# Nanobody designs against bacteriophage Gp15

Target, bacteriophage Gp15 protein: MHDLLTDTLPTEWEGRAIDPDFRPMAWLLIRTRRVKTNEDSARLIASAIPLFFVEPIPVAQYPEAFESLVRFCQGGGPEDEERTGTGSGDPQDEPVLDYRCDADYIVGAFQQAYGIDLTADKVHWWRFKALLHALPPETPLGKIVEIRGKDTSGMDRADRDYYETLKERFALPDGLKGVKRNETLQEHEDAFLDRFG

Starting nanobody, numbered sequentially along the chain: QVQLQESGGGLVQPGGSLRLSCAASGDVSRILLMGWYRQSPGKQRELVATIWSLFNGDHVYSVKGRFTISRENAKNAWYLQMNSLKPEDTGVYYCHAILSPLRSSWGQGTQVTVSS

Every structure here was computed, and every binding outcome was inferred from those structures, not measured.

## Across the binder's three CDRs

The first design applied L33F+T50L to the starting nanobody, which served as the incumbent, the best design so far. Binder L33 in CDR1 had packed against target F66 and E67, and binder T50 in CDR2 against E67. The variant was predicted to bind less tightly. It had no reliable pose; the larger side chains may have crowded E67, but neither was tested alone.

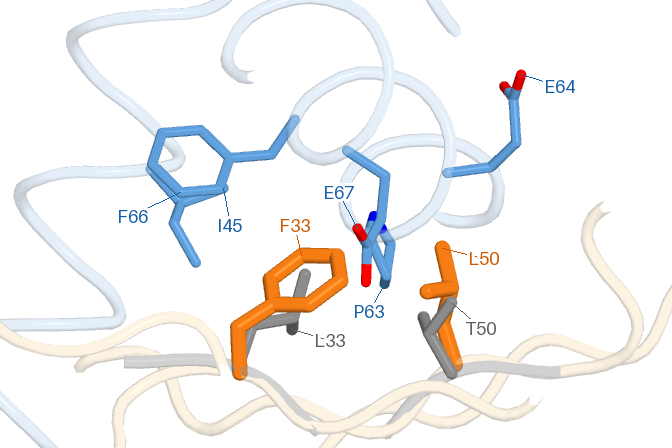
L33F+T50L laid onto the earlier pose near target P63, F66 and E67, with old side chains gray, new ones orange and target residues blue. Only one of the repeated predictions is pictured each time, with dashes for its possible hydrogen bonds; only those that persist from model to model count as bonds in the text.

L99S changed a CDR3 leucine that had no consistent target contact. The computed binding verdict was unfavorable. No dependable pose emerged, and the contacts did not explain why. Perhaps the leucine supported the loop itself.

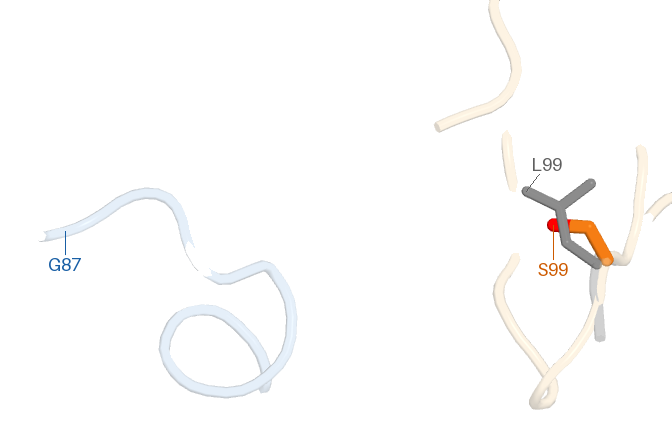
L99S near target G87.

L32F replaced a CDR1 leucine resting on target T32 and V35. Carrying it, the binder was impaired in modelled binding, and its placement became uncertain. A rigid aromatic ring probably fitted this spot less well than an aliphatic chain.

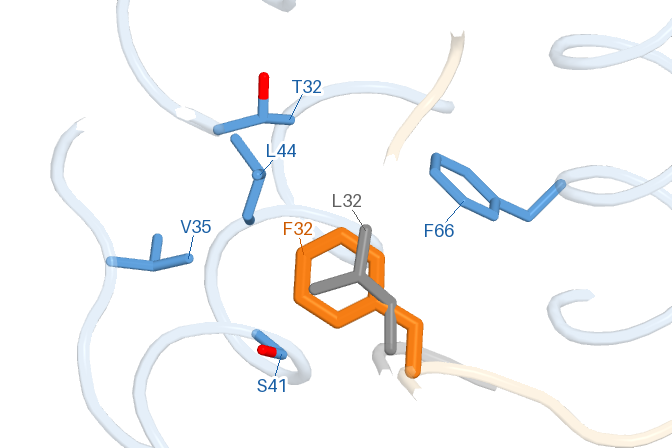
L32F with target T32, V35, L44 and F66.

In S53F+I98L, binder S53 in CDR2 had only grazed target N38 and A42, while binder I98 in CDR3 had packed against F66, E67 and V70. Expected binding was weaker than the incumbent's. With no trustworthy pose, either the added ring or the shifted branching at 98 could have been responsible.

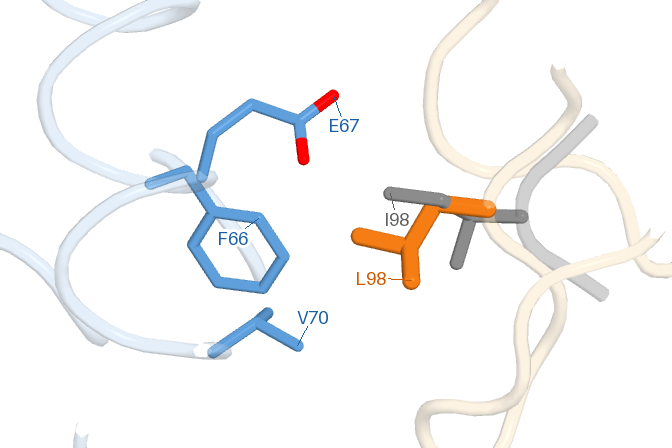
I98L with target F66, E67 and V70.

## CDR2 along the target's helices

S53G removed the binder serine's side chain, which had brushed target N38 and A42. Checked in silico, it looked like an upgrade. The glycine just reached target A42, and neighbouring binder L54 gained packing on N38. Glycine permits backbone angles that most residues resist, which may have let CDR2 settle better. This design became the incumbent.

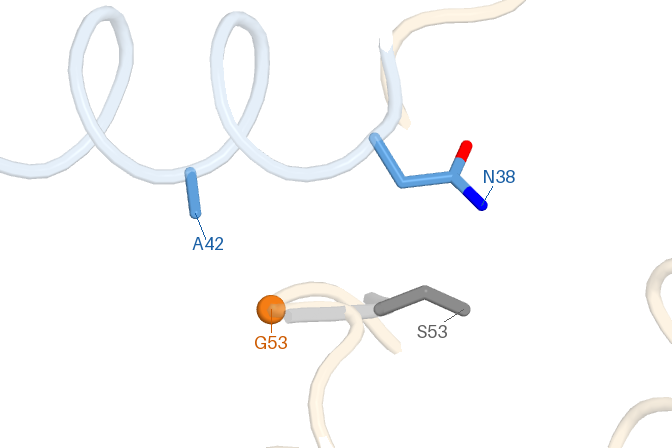
S53G with target N38 and A42.

T50M+H59W enlarged two lightly engaged CDR2 residues: binder T50 had skimmed target P63, E64 and E67, and binder H59 had skimmed V59 and P63. The variant showed greatly reduced predicted binding. No credible pose remained, suggesting that light contact had not meant room for this much bulk.

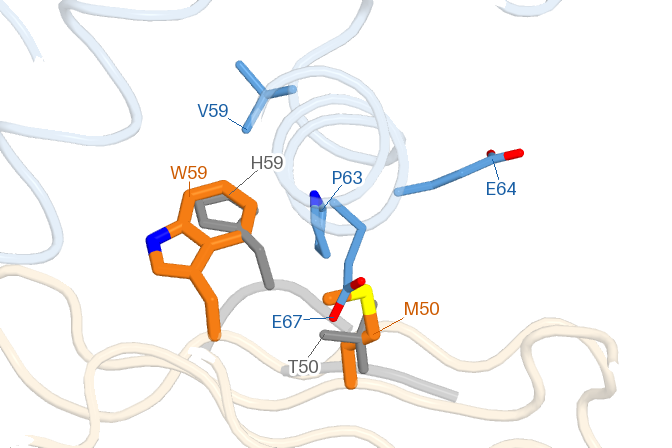
T50M+H59W with target V59, P63, E64 and E67.

## Binder positions 33, 100 and 102

L33E+L102K put charges in place of two leucines. Binder L33 had lain against target I45, P63, F66 and E67. Binder L102 in CDR3 had packed on L28, L29, T32, F66 and C73, with a backbone hydrogen bond to Q74. The variant was predicted to bind far less tightly. It could not be placed reliably. Burying charge on these largely nonpolar surfaces was probably costly, and a glutamate could also have repelled target E67.

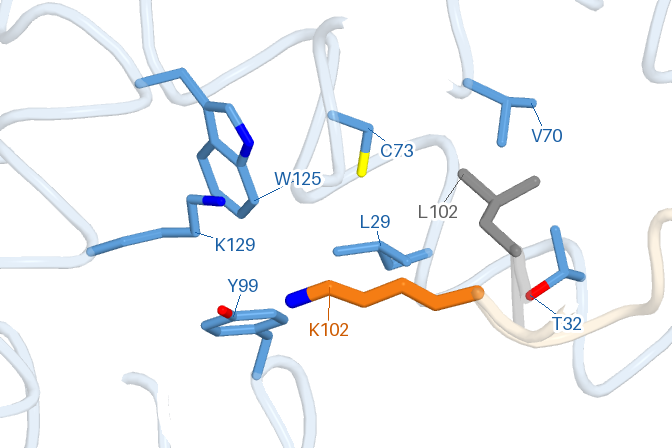
L102K laid onto the earlier pose near target L29, T32, V70 and C73.

S100H+L102Y changed the same CDR3 leucine along with binder S100, which had rested on target T32. The modelled verdict was strongly unfavorable. The pose was unresolved; two new rings may have overfilled the space around target T32.

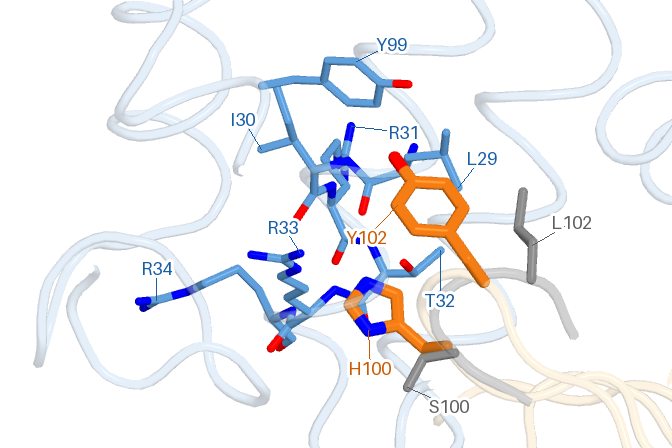
S100H+L102Y laid onto the earlier pose near target L29, T32 and R33.

L33P+L102T again replaced the two binder leucines that flanked target F66. With these mutations, computed binding was severely impaired, and no convincing pose was found. Proline constrains the backbone, and threonine offers less nonpolar surface than leucine. Lost packing was plausible, although the pairing hid each mutation's share.

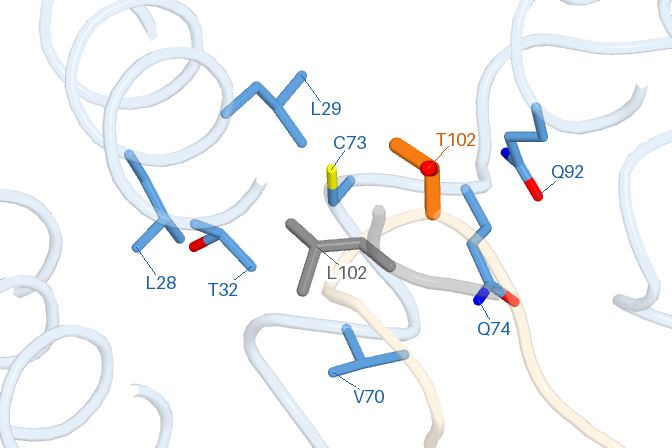
L102T with target L28, L29, T32, V70, C73 and Q74.

## Binder position 32 and the other loops

In L32M+F55P, binder L32 had packed on target T32, V35 and L44, and binder F55 in CDR2 on E39 and A42. Binding was expected to be much stronger than the incumbent's.

Binder M32 kept target T32 and L44 and traded V35 for F66, while P55 kept only A42. Elsewhere, binder L47, W52 and V60 gained packing on target E67, A46 and V59, respectively, while binder L54 and Y61 lost theirs. Flexible methionine may have reached further into the nonpolar surface, and proline may have steadied CDR2. Both mutations entered the new incumbent, with the credit undivided.

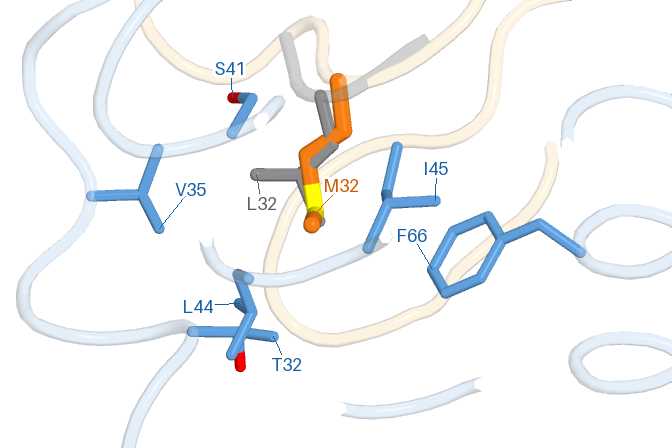
L32M with target T32, V35, L44 and F66.

M32L+S104G restored the binder's leucine where methionine had met target T32, L44 and F66, and trimmed a CDR3 serine that grazed Q74. In silico, this looked like a major downgrade.

Binder L32 kept those contacts and added target V35, G104 still grazed Q74, and L102 gained V70. However, binder L47, P55 and V60 lost their packing. The local contacts did not explain the drop. It was consistent with a preference for methionine, but also with glycine loosening CDR3.

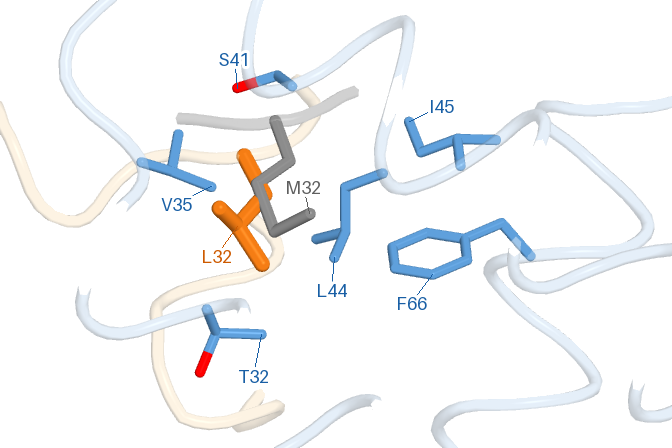
M32L with target T32, V35, L44 and F66.

## CDR2 and CDR3 together

In T50K+R103H, binder T50 had packed on target P63 and E67, while binder R103 in CDR3 had lightly touched Q74 and the S88–D90 loop. The variant showed sharply reduced modelled binding, without a dependable pose. Nearby target glutamates might have suited lysine's charge, but its length may not have fitted. Losing the arginine could equally have mattered.

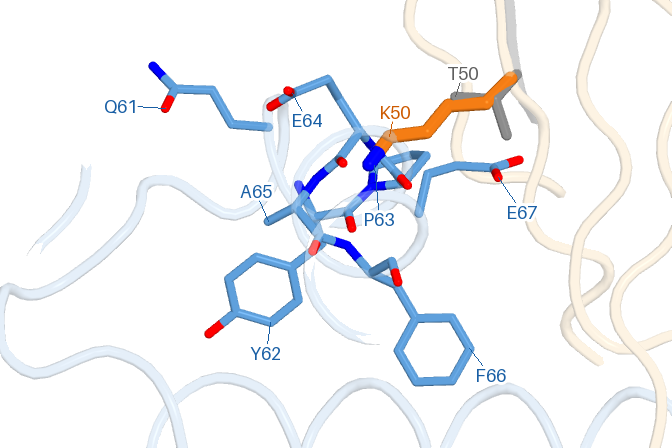
T50K laid onto the earlier pose near target P63, E64 and E67.

T50M+P101F changed that threonine again, together with a CDR3 proline that had rested on target G89. The variant was predicted to bind much less tightly and had no settled pose. Crowding at binder position 50 or the loss of proline's hold on the loop could have accounted for this.

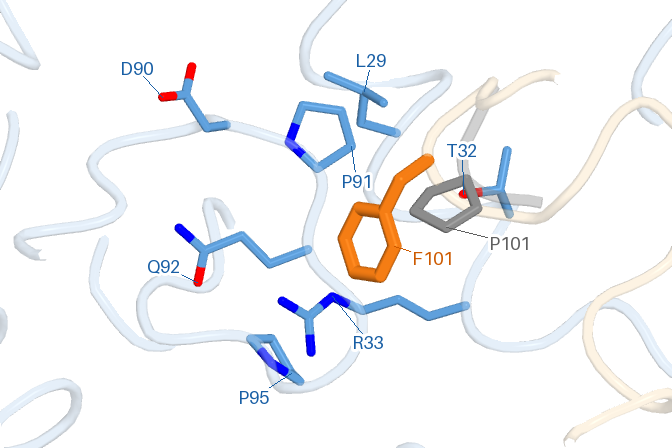
P101F with target T32, R33, D90 and P91.

L54I+S104F altered two peripheral residues: binder L54 had brushed target A42 and V59, and binder S104 had brushed Q74. The computed verdict was favorable.

The pose shifted. Binder I54 only grazed target A42, but F104 packed against V70, R71 and Q74. Binder H59, Y61 and P101 gained packing on target V59, E64 and R33, respectively, while binder P55 and V60 lost theirs and M32 left target L44. The ring's cover of the helix surface was the likelier benefit, though it was not isolated. Both mutations were carried forward in the new incumbent.

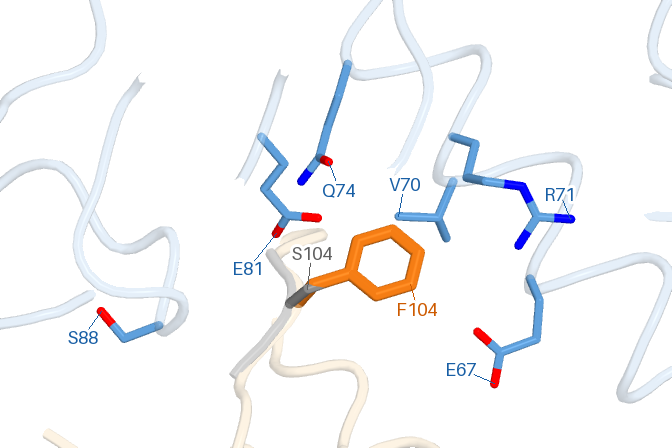
S104F with target V70, R71 and Q74, the old binder laid onto the new pose.

W52H+I98H placed histidines at two nonpolar contacts. Binder W52 had spanned target A42, I45, A46, Y62 and P63, and binder I98 had packed on F66, E67 and V70. Carrying both, the binder was heavily impaired in predicted binding. No reliable pose survived, perhaps because polar rings were poor substitutes on these surfaces.

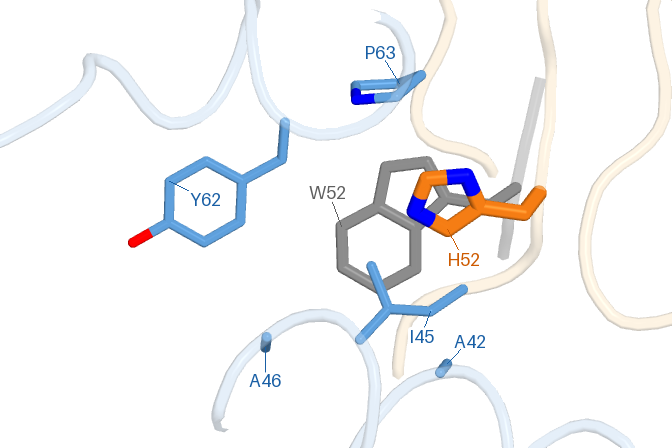
W52H laid onto the earlier pose with target A42, I45, A46, Y62 and P63.

## Binder positions 52 and 53

G53N added a side chain where the binder's glycine had just reached target A42. Expected binding was on par with the incumbent's. The asparagine also only grazed A42. Binder P55 gained target A42 and R43 and binder V60 gained V59, while binder H59 and Y61 lost packing. Asparagine tolerates some of glycine's unusual backbone angles, so loop shape may have mattered more than size here. The incumbent stayed.

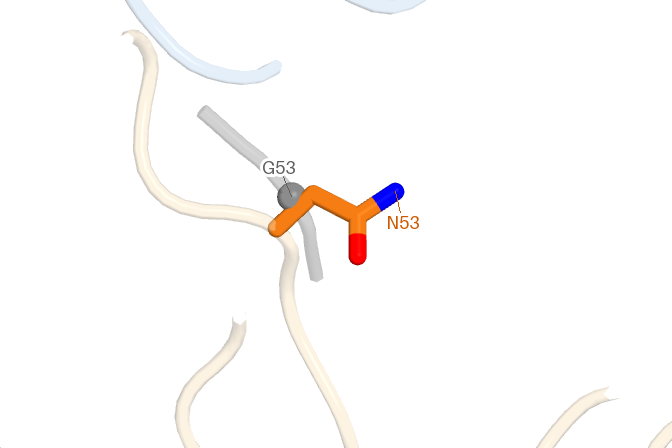
G53N, with no target residue close enough to be drawn.

W52I+G53N combined that mutation with replacement of the binder tryptophan that bridged target A42, I45, A46, Y62 and P63. The computed comparison looked like a wash.

In a shifted pose, binder I52 retained only target Y62 and P63, and N53 brushed N38 and A42. Binder I54 gained target V59, and P55 gained A42 and R43. Binder T50 lost a hydrogen bond to target E67, and binder L33 and H59 lost some packing. The gains may have offset the smaller side chain at 52. Neither mutation was kept.

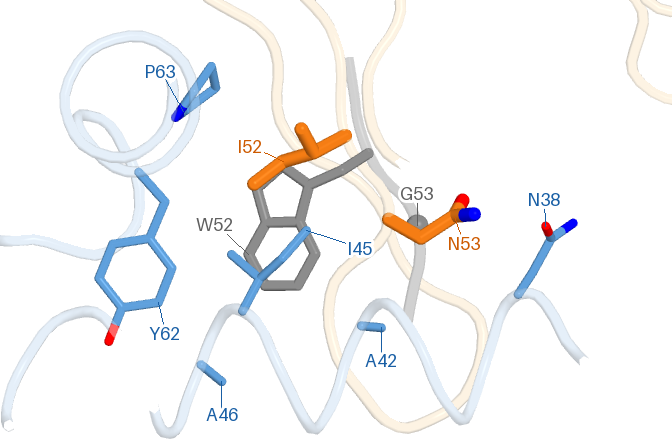
W52I+G53N with target N38, A42, I45, Y62 and P63.

## CDR3 at the target's loop

R103N shortened and neutralized the binder arginine that had packed on target G89. The variant showed greatly reduced predicted binding.

The pose moved, and binder N103 met target P91 instead. Binder H96 lost its hydrogen bond to target E67, and I98 lost F66. Binder P101 traded target R33 for L28 and L29, and binder I54 gained N38. Arginine's reach, or its charge near target D90, may have held CDR3 in register with the central helix.

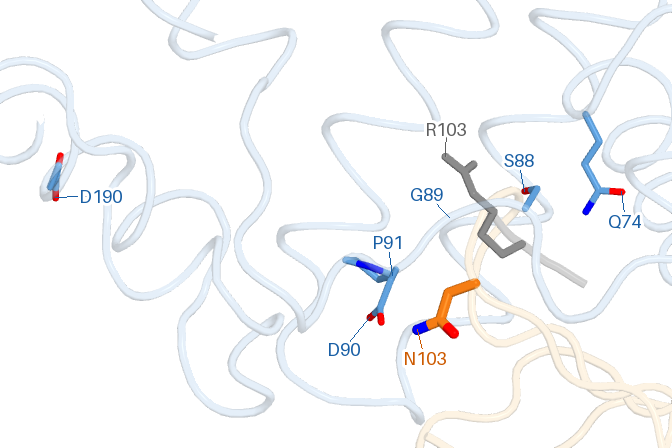
R103N with target Q74, G89, D90 and P91.

## The whole interface

The best design overall carried L32M+S53G+L54I+F55P+S104F. It had a confidently modelled interface and was predicted to bind far better than the starting nanobody.

Final sequence: QVQLQESGGGLVQPGGSLRLSCAASGDVSRIMLMGWYRQSPGKQRELVATIWGIPNGDHVYSVKGRFTISRENAKNAWYLQMNSLKPEDTGVYYCHAILSPLRFSWGQGTQVTVSS

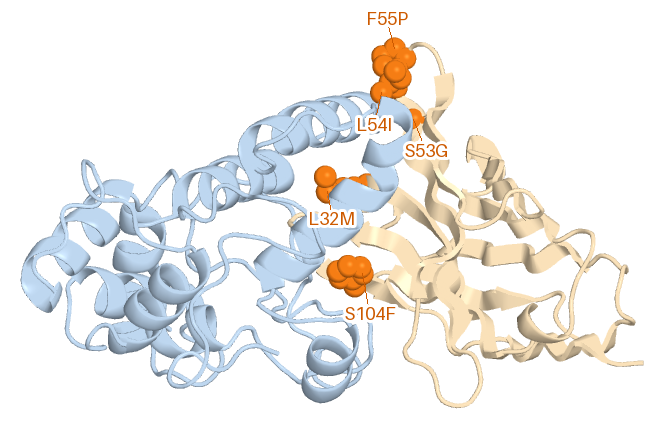
The final complex, with the target pale blue, the binder pale orange and side chains that differ from the start as orange spheres.

The predictions favored nonpolar packing around target F66, supplied by binder M32, L33, I98 and L102, with L102 also reaching target L28 and L29. An aromatic at binder 104 covered target V70, R71 and Q74. Binder W52 covered target A42, I45 and P63, although isoleucine was tolerated alongside N53.

Polar partners completed the modelled interface. Binder Y37, T50 and H96 hydrogen-bonded to target E67, and Y37 also to R71. Binder R30 formed a salt bridge with target D90, and the backbone of binder P101 and L102 bonded to target T32 and Q74, respectively.

In the binder's loops, the predictions favored glycine or asparagine at 53 and keeping L99 and R103, despite their sparse contacts. Proline at 55 came with a large predicted gain, shared with M32. Single mutations argued against phenylalanine at 32, serine at 99 and asparagine at 103. Paired mutations suggested, less firmly, avoiding larger residues at 50, rings at 100, the loss of P101, and charged, polar or aromatic replacements at 33, 98 and 102.